# Designing a nanobody against a DUF6968 protein

The target was a DUF6968 domain-containing protein from Rhodobacterales.

Target sequence: MGEPFVVRVYQIDGQDVECRFFQPKKDRGDYLCRYEIDLQGKPRIFHGYGVDQVQALLLAMQNAHVDLLVLRDRSRRRVEWFGDENLGLPIADGIQDLAPKNSY

Starting nanobody, numbered sequentially: QVQLVESGGGLVQAGGSLRLSCAASGSIFKYFSPGWYRQAPGKERELVAAITTNGYTNYADSVKGRFTISRDNAKNTVYLQMNSLKPEDTAVYYCNFRLGDDVDDDDDDFQYWGKGTPVTVSS

Structure prediction before any mutation:
């Protein structure tokens, strides 16, 4: 796995956790953007697919945002960015109730 | 917090039918891969049916042709239509919503479970 393309650091229960996005790469006619959330114990690894590099990155960011919101909701973890509940990522349609203060 | 509410279980004669429902609270339904699992007394919980995020269905061999999983996005609900029920289908049935399509991932942080609905099939 190559170097991350862009990285954001979140605080989860007071600990710094990297959220890493990798260069979108062509995959069977579409683009795939892999991401990792470096959770203590087992990293969360997934991706976004898009018709070009920009869409793949945007959808990866939306999926990472969903992961972080579910971690907050399901596991009751404190998930923050610069001390705020706003996580600064694009929000997926239909889940805005889990991130009422989201902005970017 | 997202909660899952199962309904439709009960007692039924062999050869009969039941329809299980699982309603999800909250708005995250479309990003999850829903599934049904069951656990008989003294046995491991097993996958019965799942729908992938792109809509493909997967069934345990023991239920193929008899059970049908479906979803209704407008109602945030997943269904299991169970036909031609047999005594070996007796179990507690659990609704599961998982981020991602990997049913073998055991990470509880990225999935939700219902409380279960018992199904008893008498001979």
């Amino acid at each position: 796995m190559g170097e991350p393309f862009v990285v954001r650091v979140y605080q989860i229960d007071g600990q710094d956790v990297e959220c890493r996005f990798f260069q979108p790469k062509k995959d069977r006619g579409d683009y795939l953007c892999r991401y990792e959330i470096d959770l203590q114990g087992k990293p969360r690894i997934f991706h976004g697919y898009g018709v070009d590099q920009v869409q793949a990155l945007l959808l990866a960011m939306q999926n990472a945002h969903v992961d972080l919101l579910v971690l907050r909701d399901r596991s009751r973890r404190r998930v923050e960015w610069f001390g705020d509940e706003n996580l600064g990522l694009p929000i997926a349609d239909g889940i805005q109730d889990l991130a009422p203060k989201n902005s970017y | 917090q997202v909660q899952l509410v199962e309904s439709g279980g009960g007692l039924v004669q062999a050869g009969g039918s039941l329809r299980l429902s699982c309603a999800a609270s909250g708005s995250i339904f479309k990003y999850f891969s829903p599934g049904w699992y069951r656990q008989a007394p003294g046995k491991e919980r097993e996958l019965v049916a799942a729908i992938t995020t792109n809509g493909y269905t997967n069934y345990a061999d023991s239920v193929k042709g008899r059970f049908t999983i479906s979803r209704d996005n407008a109602k945030n609900t997943v269904y299991l239509q169970m036909n031609s029920l047999k005594p070996e289908d007796t179990a507690v049935y659990y609704c599961n919503f998982r981020l991602g399509d990997d049913v073998d991932d055991d990470d509880d942080d990225f999935q939700y479970w219902g409380k279960g609905t018992p199904v008893t099939v008498s001979s």

Every structure and outcome here came from a model, so please take them as likely predictions that no experiment has checked.

## 1. D106E + F110L

We began in the binder's CDR3, where D106 grazed the target's K42 and F110 rested against its L39, R44 and D67. Due to D106E + F110L, the predicted interaction was undermined, and the starting design remained our template.

The variant had no reliable pose. Leucine may have covered too little of the surface that the flat phenylalanine ring spanned, though the glutamate could share the blame.

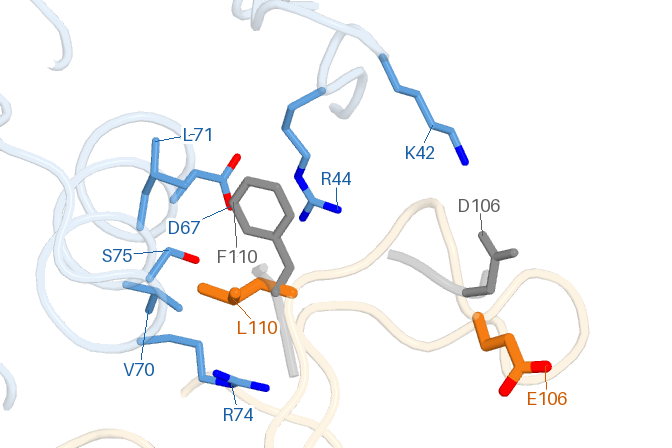
F110L and D106E, overlaid on the earlier pose near target K42, R44, D67 and L71, with old side chains gray, new ones orange and target residues blue. In every panel, a dashed line is a polar contact in that particular model; the description keeps to bonds found in a majority of the models.

## 2. Y31I + D109W

In CDR1, Y31 lay against the target's A92, D93 and I95 and hydrogen-bonded to the D93 backbone. In CDR3, D109 touched target L71 and hydrogen-bonded to S75. Predicted affinity for Y31I + D109W was compromised.

The model could not place this variant with confidence. Both mutations removed a hydrogen-bonding group, and tryptophan probably fitted poorly where a small acid had met the target's serine.

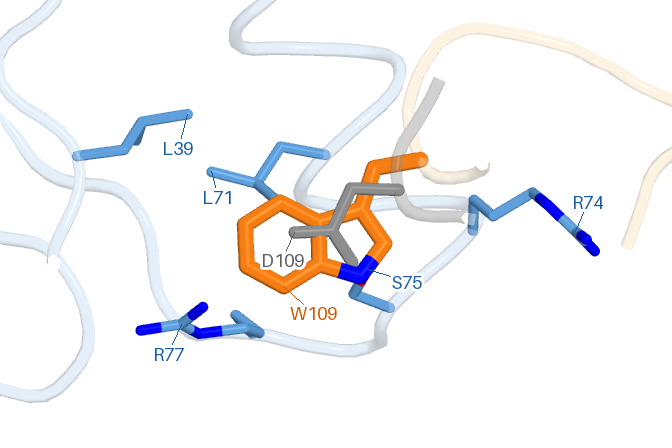
D109W near target L71, R74, S75 and R77.

## 3. S27R + Y31I

Here Y31I had a different CDR1 partner. The binder's S27 sat against target G94, hydrogen-bonding to its backbone and to D97. The S27R + Y31I change seemed to do little to predicted binding, and the template stayed.

R27 formed a salt bridge with target D97, and I31 nestled against V66 and I95. The binder's F110 gained target L71, while its I28 lost I95. Gains and losses apparently balanced. Since isoleucine was tolerated here, D109W became the likelier culprit in round 2.

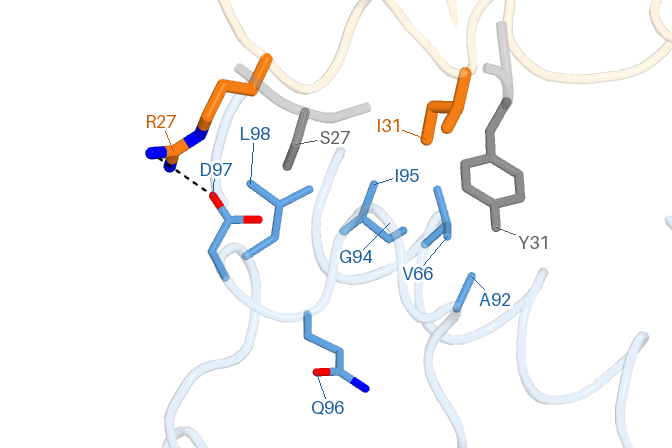
Y31I and S27R near target V66, I95 and D97.

## 4. S27Q + Y31F

These mutations again replaced the serine bonded to target G94 and D97 and the tyrosine lying along A92, D93 and I95. As for S27Q + Y31F, the binder ended up binding better in the model and became the template.

Q27 kept contact with target G94 without the hydrogen bonds, and F31 met V66, A92 and I95. The binder's K30 took over the bond to the D93 backbone, and F110 reached L71, although D108 lost its backbone bond to target R74. Better coverage of hydrophobic surface may have outweighed the lost bonds.

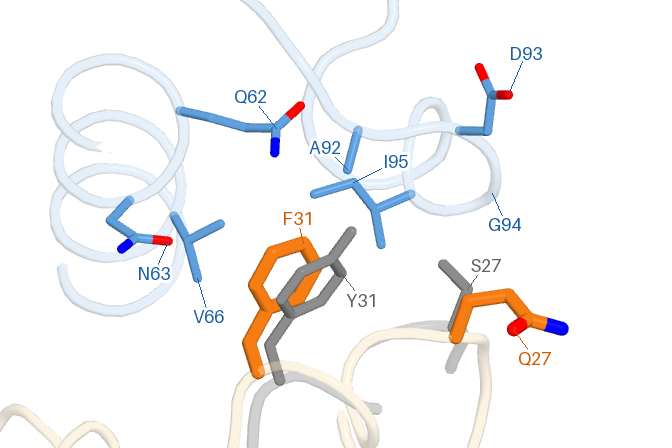
Y31F and S27Q near target V66, A92, G94 and I95.

## 5. D108Y + F110Q

Back in CDR3, D108 now only brushed the target's R74, while F110 spanned its L39, R44, D67 and L71. D108Y + F110Q was evaluated for its effect on binding, and the prediction was strongly unfavorable.

No dependable pose emerged. A polar amide was probably a poor substitute for a ring between the target's leucines, and the tyrosine removed a negative charge near an arginine.

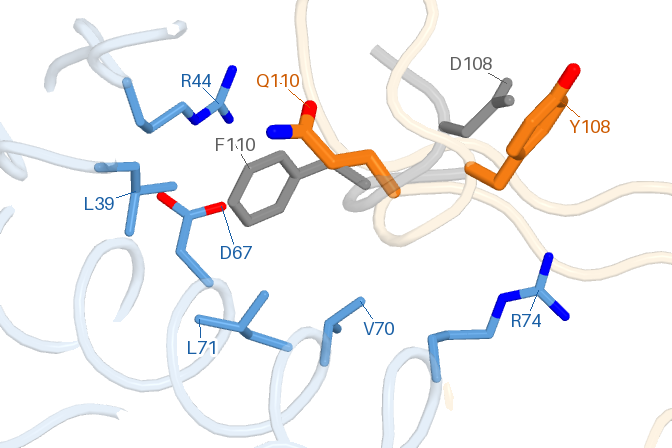
F110Q and D108Y near target L39, R44, L71 and R74.

## 6. D108I + Y112L

The binder's D108 lay at the fringe of target R74. Y112, at the end of CDR3, leaned on target V70 and R74 and hydrogen-bonded to D73. Due to D108I + Y112L, the modelled interaction was severely undermined.

The pose became uncertain. Leucine had neither a broad face to lay against the arginine nor a hydroxyl for the aspartate, which may explain the loss, though the acid at 108 went too.

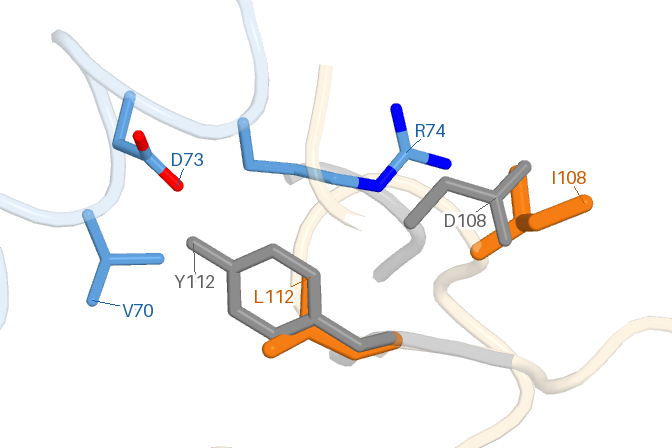
Y112L and D108I, overlaid on the earlier pose near target V70, D73 and R74.

## 7. Q27M + G100A + Y112R

In CDR1, Q27 touched target G94. In CDR3, G100 skimmed target R44 and F46, and Y112 engaged V70, D73 and R74. Expected affinity for Q27M + G100A + Y112R was badly compromised.

Without a trustworthy pose, we could only infer why. Arginine at 112 would have put a positive charge beside the target's R74, and even a methyl group at 100 may have crowded the loop.

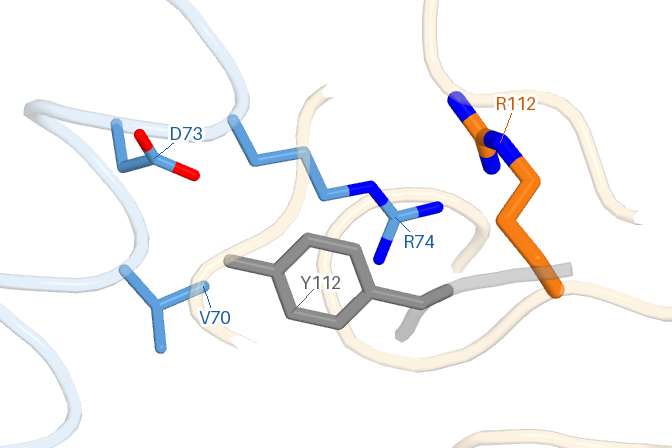
Y112R near target V70, D73 and R74.

## 8. I28L + N54K

The binder's I28, in CDR1, touched target L98, while N54, in CDR2, had no lasting contact. The I28L + N54K change seemed to help predicted binding, and both mutations entered the template.

L28 reached target L69 and V70 as well as L98, whereas K54 stayed off the interface. Elsewhere, Q27 met target L98, D108 regained its backbone bond to R74, and D109 formed a salt bridge with R77, while Y112 lost V70. Leucine, branching farther from the backbone, plausibly fitted this hydrophobic patch better, but it was not tested alone.

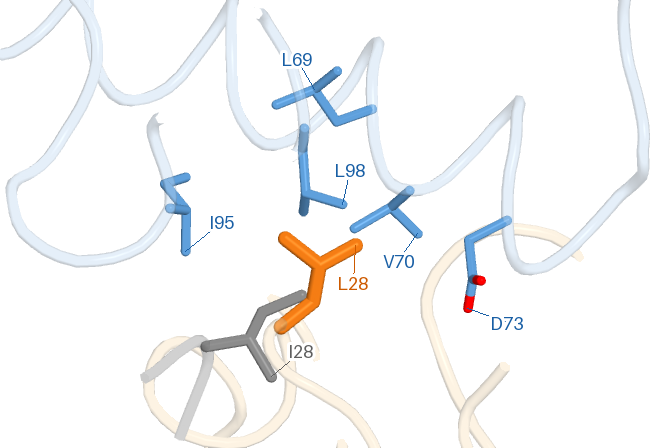
I28L near target L69, V70 and L98.

## 9. L99P + G100S + D109N

In CDR3, L99 pressed against target V66, D67 and V70 and made a backbone hydrogen bond to R44. G100 grazed target F46, and D109 engaged L71, S75 and R77. As for L99P + G100S + D109N, the binder ended up binding far worse in the model.

No convincing pose remained, and each mutation was suspect. Proline lacks a backbone NH and restricts the loop, serine gives up glycine's flexibility, and neutral asparagine cannot keep a salt bridge.

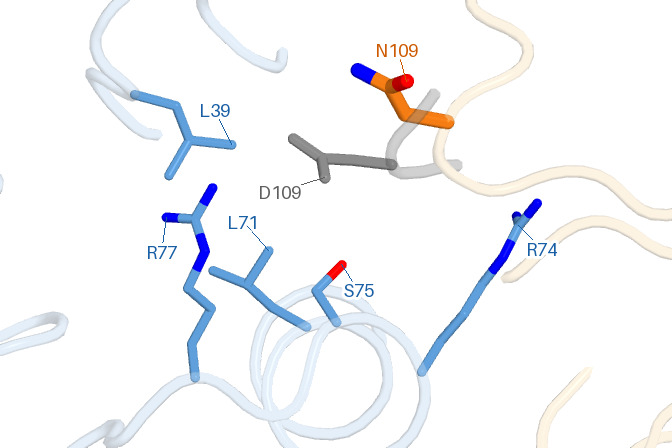
D109N near target L71, S75 and R77.

## 10. R98K + D108E

Both CDR3 mutations conserved charge. R98 had no stable target contact, and D108 made a backbone hydrogen bond to target R74. R98K + D108E was evaluated, and the computed call was favorable, giving us a new template.

K98 still made no stable contact, E108 kept the backbone bond, and the binder's L28 picked up target D73. These contacts hardly explained the gain. Glutamate's longer reach toward R74 may have helped, or lysine may have altered how the loop sat.

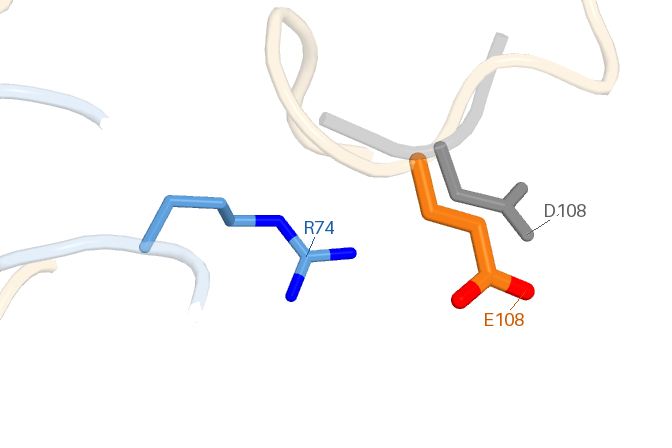
D108E beside target R74.

## 11. F31Y + F32Y

Each mutation added a hydroxyl to a CDR1 ring. F31 lay against target V66, A92 and I95, and F32 against V70. Due to F31Y + F32Y, the predicted interaction was sharply undermined.

The model found no secure placement. Tyrosine at 31 had been accommodated in the starting design, so suspicion fell on 32, where a hydroxyl may have been unwelcome near the target's nonpolar V70.

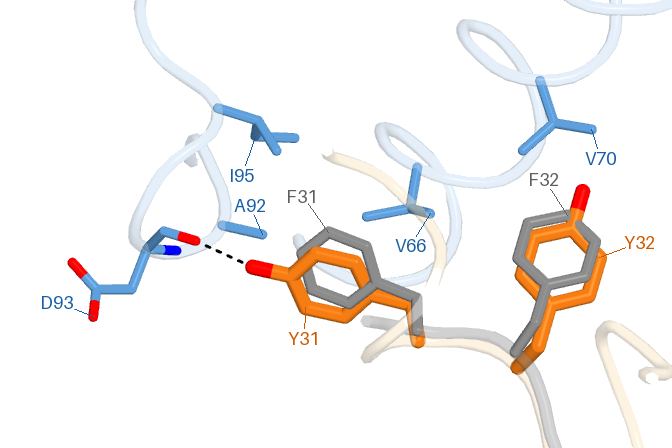
F31Y and F32Y near target V66, V70 and I95.

## 12. V103I

This mutation added one carbon to a CDR3 residue that scarcely reached target R44. Predicted affinity for V103I was improved, and it joined the template.

I103 itself made no persistent contact. The binder's Q1 and V2 gained backbone hydrogen bonds to target D73, while Q1 lost R76 and L28 lost L69 and V70. The benefit belonged to this mutation but was apparently indirect, perhaps through the shape of the loop.

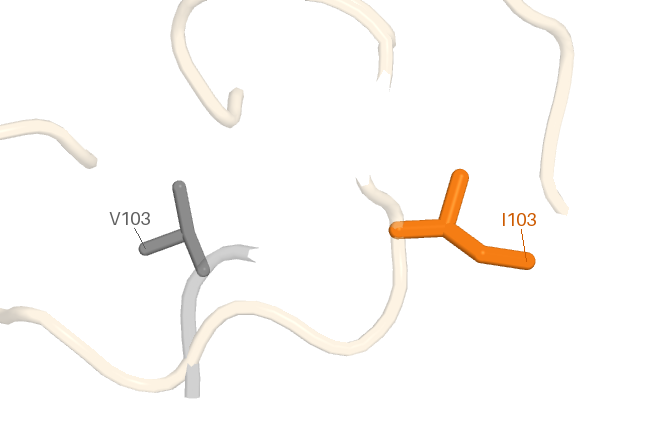
V103I, with the old binder overlaid on the new pose and no target residue close enough to draw.

## 13. F31V + F110I

Two binder rings became branched aliphatic side chains. F31 had covered target V66, A92 and I95, and F110 had covered L39, R44, D67 and L71. The F31V + F110I change seemed to hurt predicted binding greatly.

There was no credible pose to inspect. Position 31 had tolerated isoleucine, so losing the ring at 110 looked the likelier cause, though valine may also have been too short.

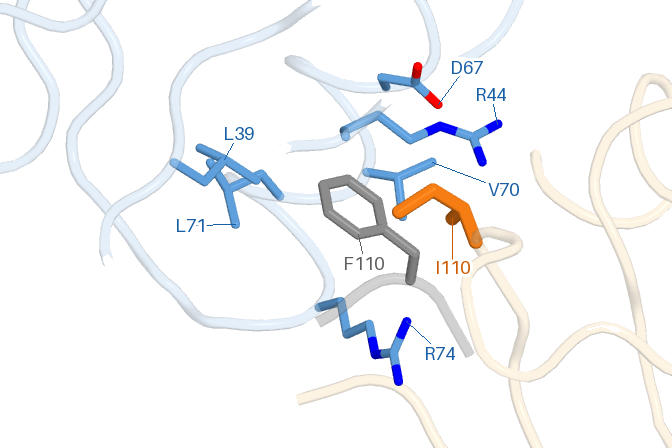
F110I near target L39, R44, D67 and L71.

## 14. K30I + F31Y + D107A

In CDR1, K30 hydrogen-bonded to the target's D93 backbone, and F31 touched V66, A92 and I95. In CDR3, D107 brushed target K42. As for K30I + F31Y + D107A, the binder ended up binding better in the model, and we carried all three forward.

Neither I30 nor A107 held a contact. Y31 kept target V66 and I95, and the binder's L28 gained V66. That extra hydrophobic packing may have helped, but no single mutation could claim the credit. The return of tyrosine did strengthen the case against F32Y in round 11.

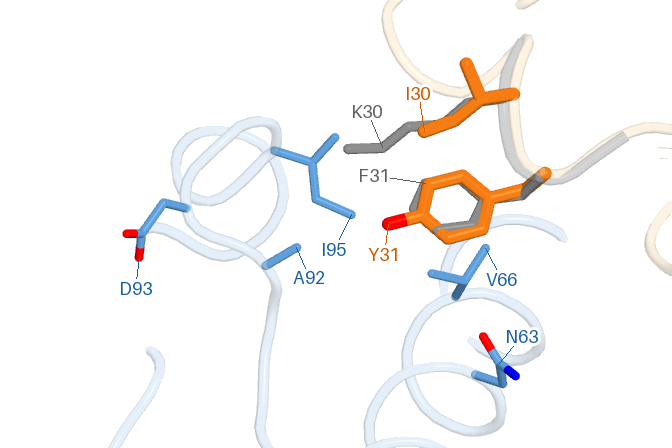
F31Y and K30I near target V66, D93 and I95.

## 15. L28F + G100R + F110V

The binder's L28 sat among target V66, I95 and L98, G100 passed lightly by R44 and F46, and F110 bridged L39, R44, D67 and L71. L28F + G100R + F110V was evaluated, and the predicted effect was highly unfavorable.

The pose could not be trusted. Phenylalanine may have overfilled the site at 28, arginine may have been repelled by target R44, and valine probably left a gap at 110.

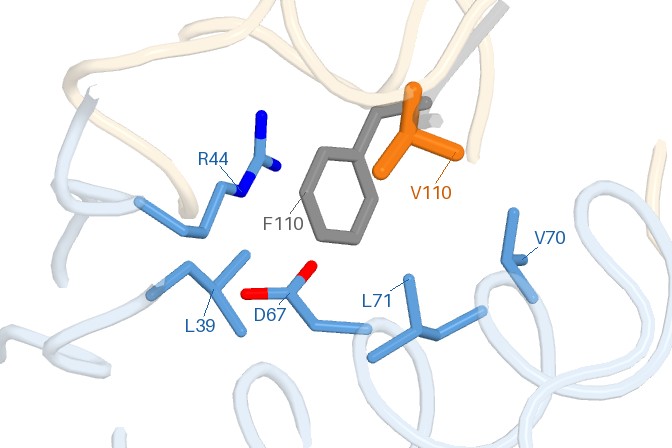
F110V, overlaid on the earlier pose near target L39, R44, D67 and L71.

## 16. D105E + Y112N

In CDR3, D105 formed salt bridges with target K42 and R44, while Y112 lay on V70 and R74 and bonded to D73. Due to D105E + Y112N, the computed interaction was heavily undermined.

No clear binding mode survived. Glutamate kept the charge, although its length may have upset the salt bridges. Asparagine was probably too short to replace either tyrosine's packing or its hydrogen bond.

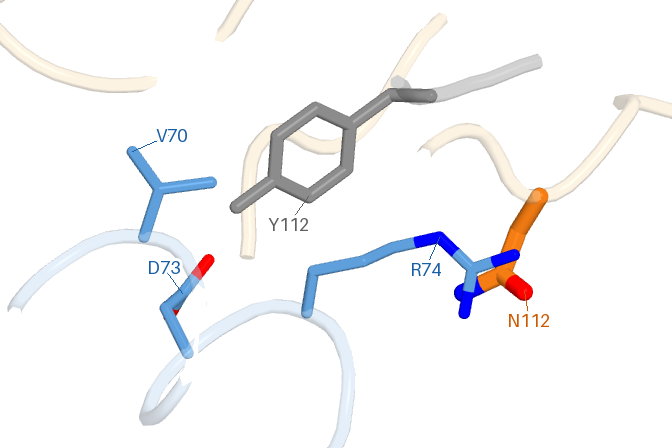
Y112N, overlaid on the earlier pose near target V70, D73 and R74.

## 17. Y31H + L99A

The binder's Y31 touched target V66 and I95. Its L99 lay against R44, V66, D67 and V70, with a backbone bond to R44. Modelled affinity for Y31H + L99A was seriously compromised.

The variant's placement was unreliable. Both mutations reduced hydrophobic bulk around target V66, so they probably weakened the same patch from different sides.

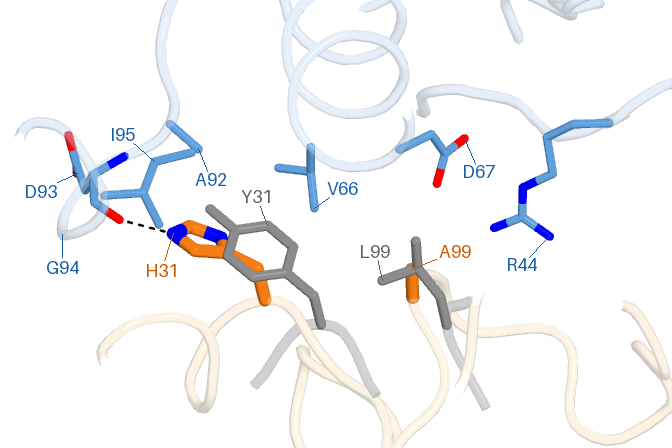
Y31H and L99A near target R44, V66, D67 and I95.

## What the predictions favored

The best design came from round 14, with a confidently modelled interface and far better predicted binding than the start. It carried S27Q + I28L + K30I + N54K + R98K + V103I + D107A + D108E, with position 31 back at tyrosine.

Its sequence was: QVQLVESGGGLVQAGGSLRLSCAASGQLFIYFSPGWYRQAPGKERELVAAITTKGYTNYADSVKGRFTISRDNAKNTVYLQMNSLKPEDTAVYYCNFKLGDDIDDDAEDFQYWGKGTPVTVSS

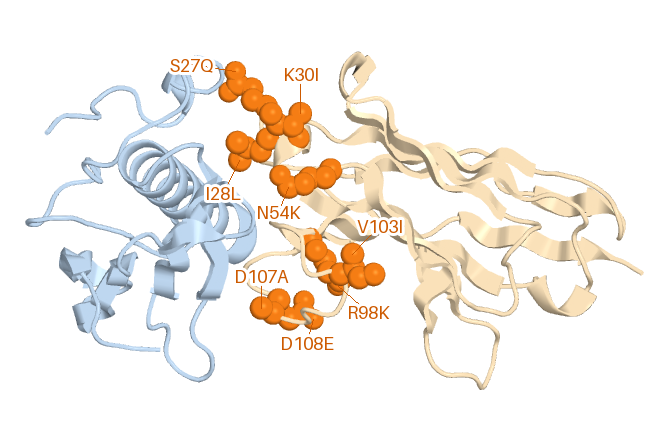
The final complex, with the target pale blue, the binder pale orange and side chains that differ from the start as orange spheres.

The predictions favored hydrophobic cover for the target's V66, V70, I95 and L98, supplied by leucines at binder positions 28 and 99 and tyrosine or phenylalanine at 31, where isoleucine was also tolerated. Beside that patch, the binder's Q27 hydrogen-bonded to target D97.

They also favored aromatic rings in CDR3: F110 across target L39, R44, D67 and L71, and Y112 on V70 and R74 with a hydrogen bond to D73. Every variant replacing either ring fared worse, although each carried other mutations too.

The target's basic residues were best met with acids. The binder's D105 paired with K42 and R44, E108 with R74, and D109 with R77. Backbone hydrogen bonds completed the interface, from binder Q1 and V2 to target D73, from L99 to R44, and from E108 and Q111 to R74.

With the same caution about combined mutations, the predictions argued against shrinking the binder's L99, giving G100 a side chain, adding a hydroxyl to F32, or removing the acid at 108 or 109.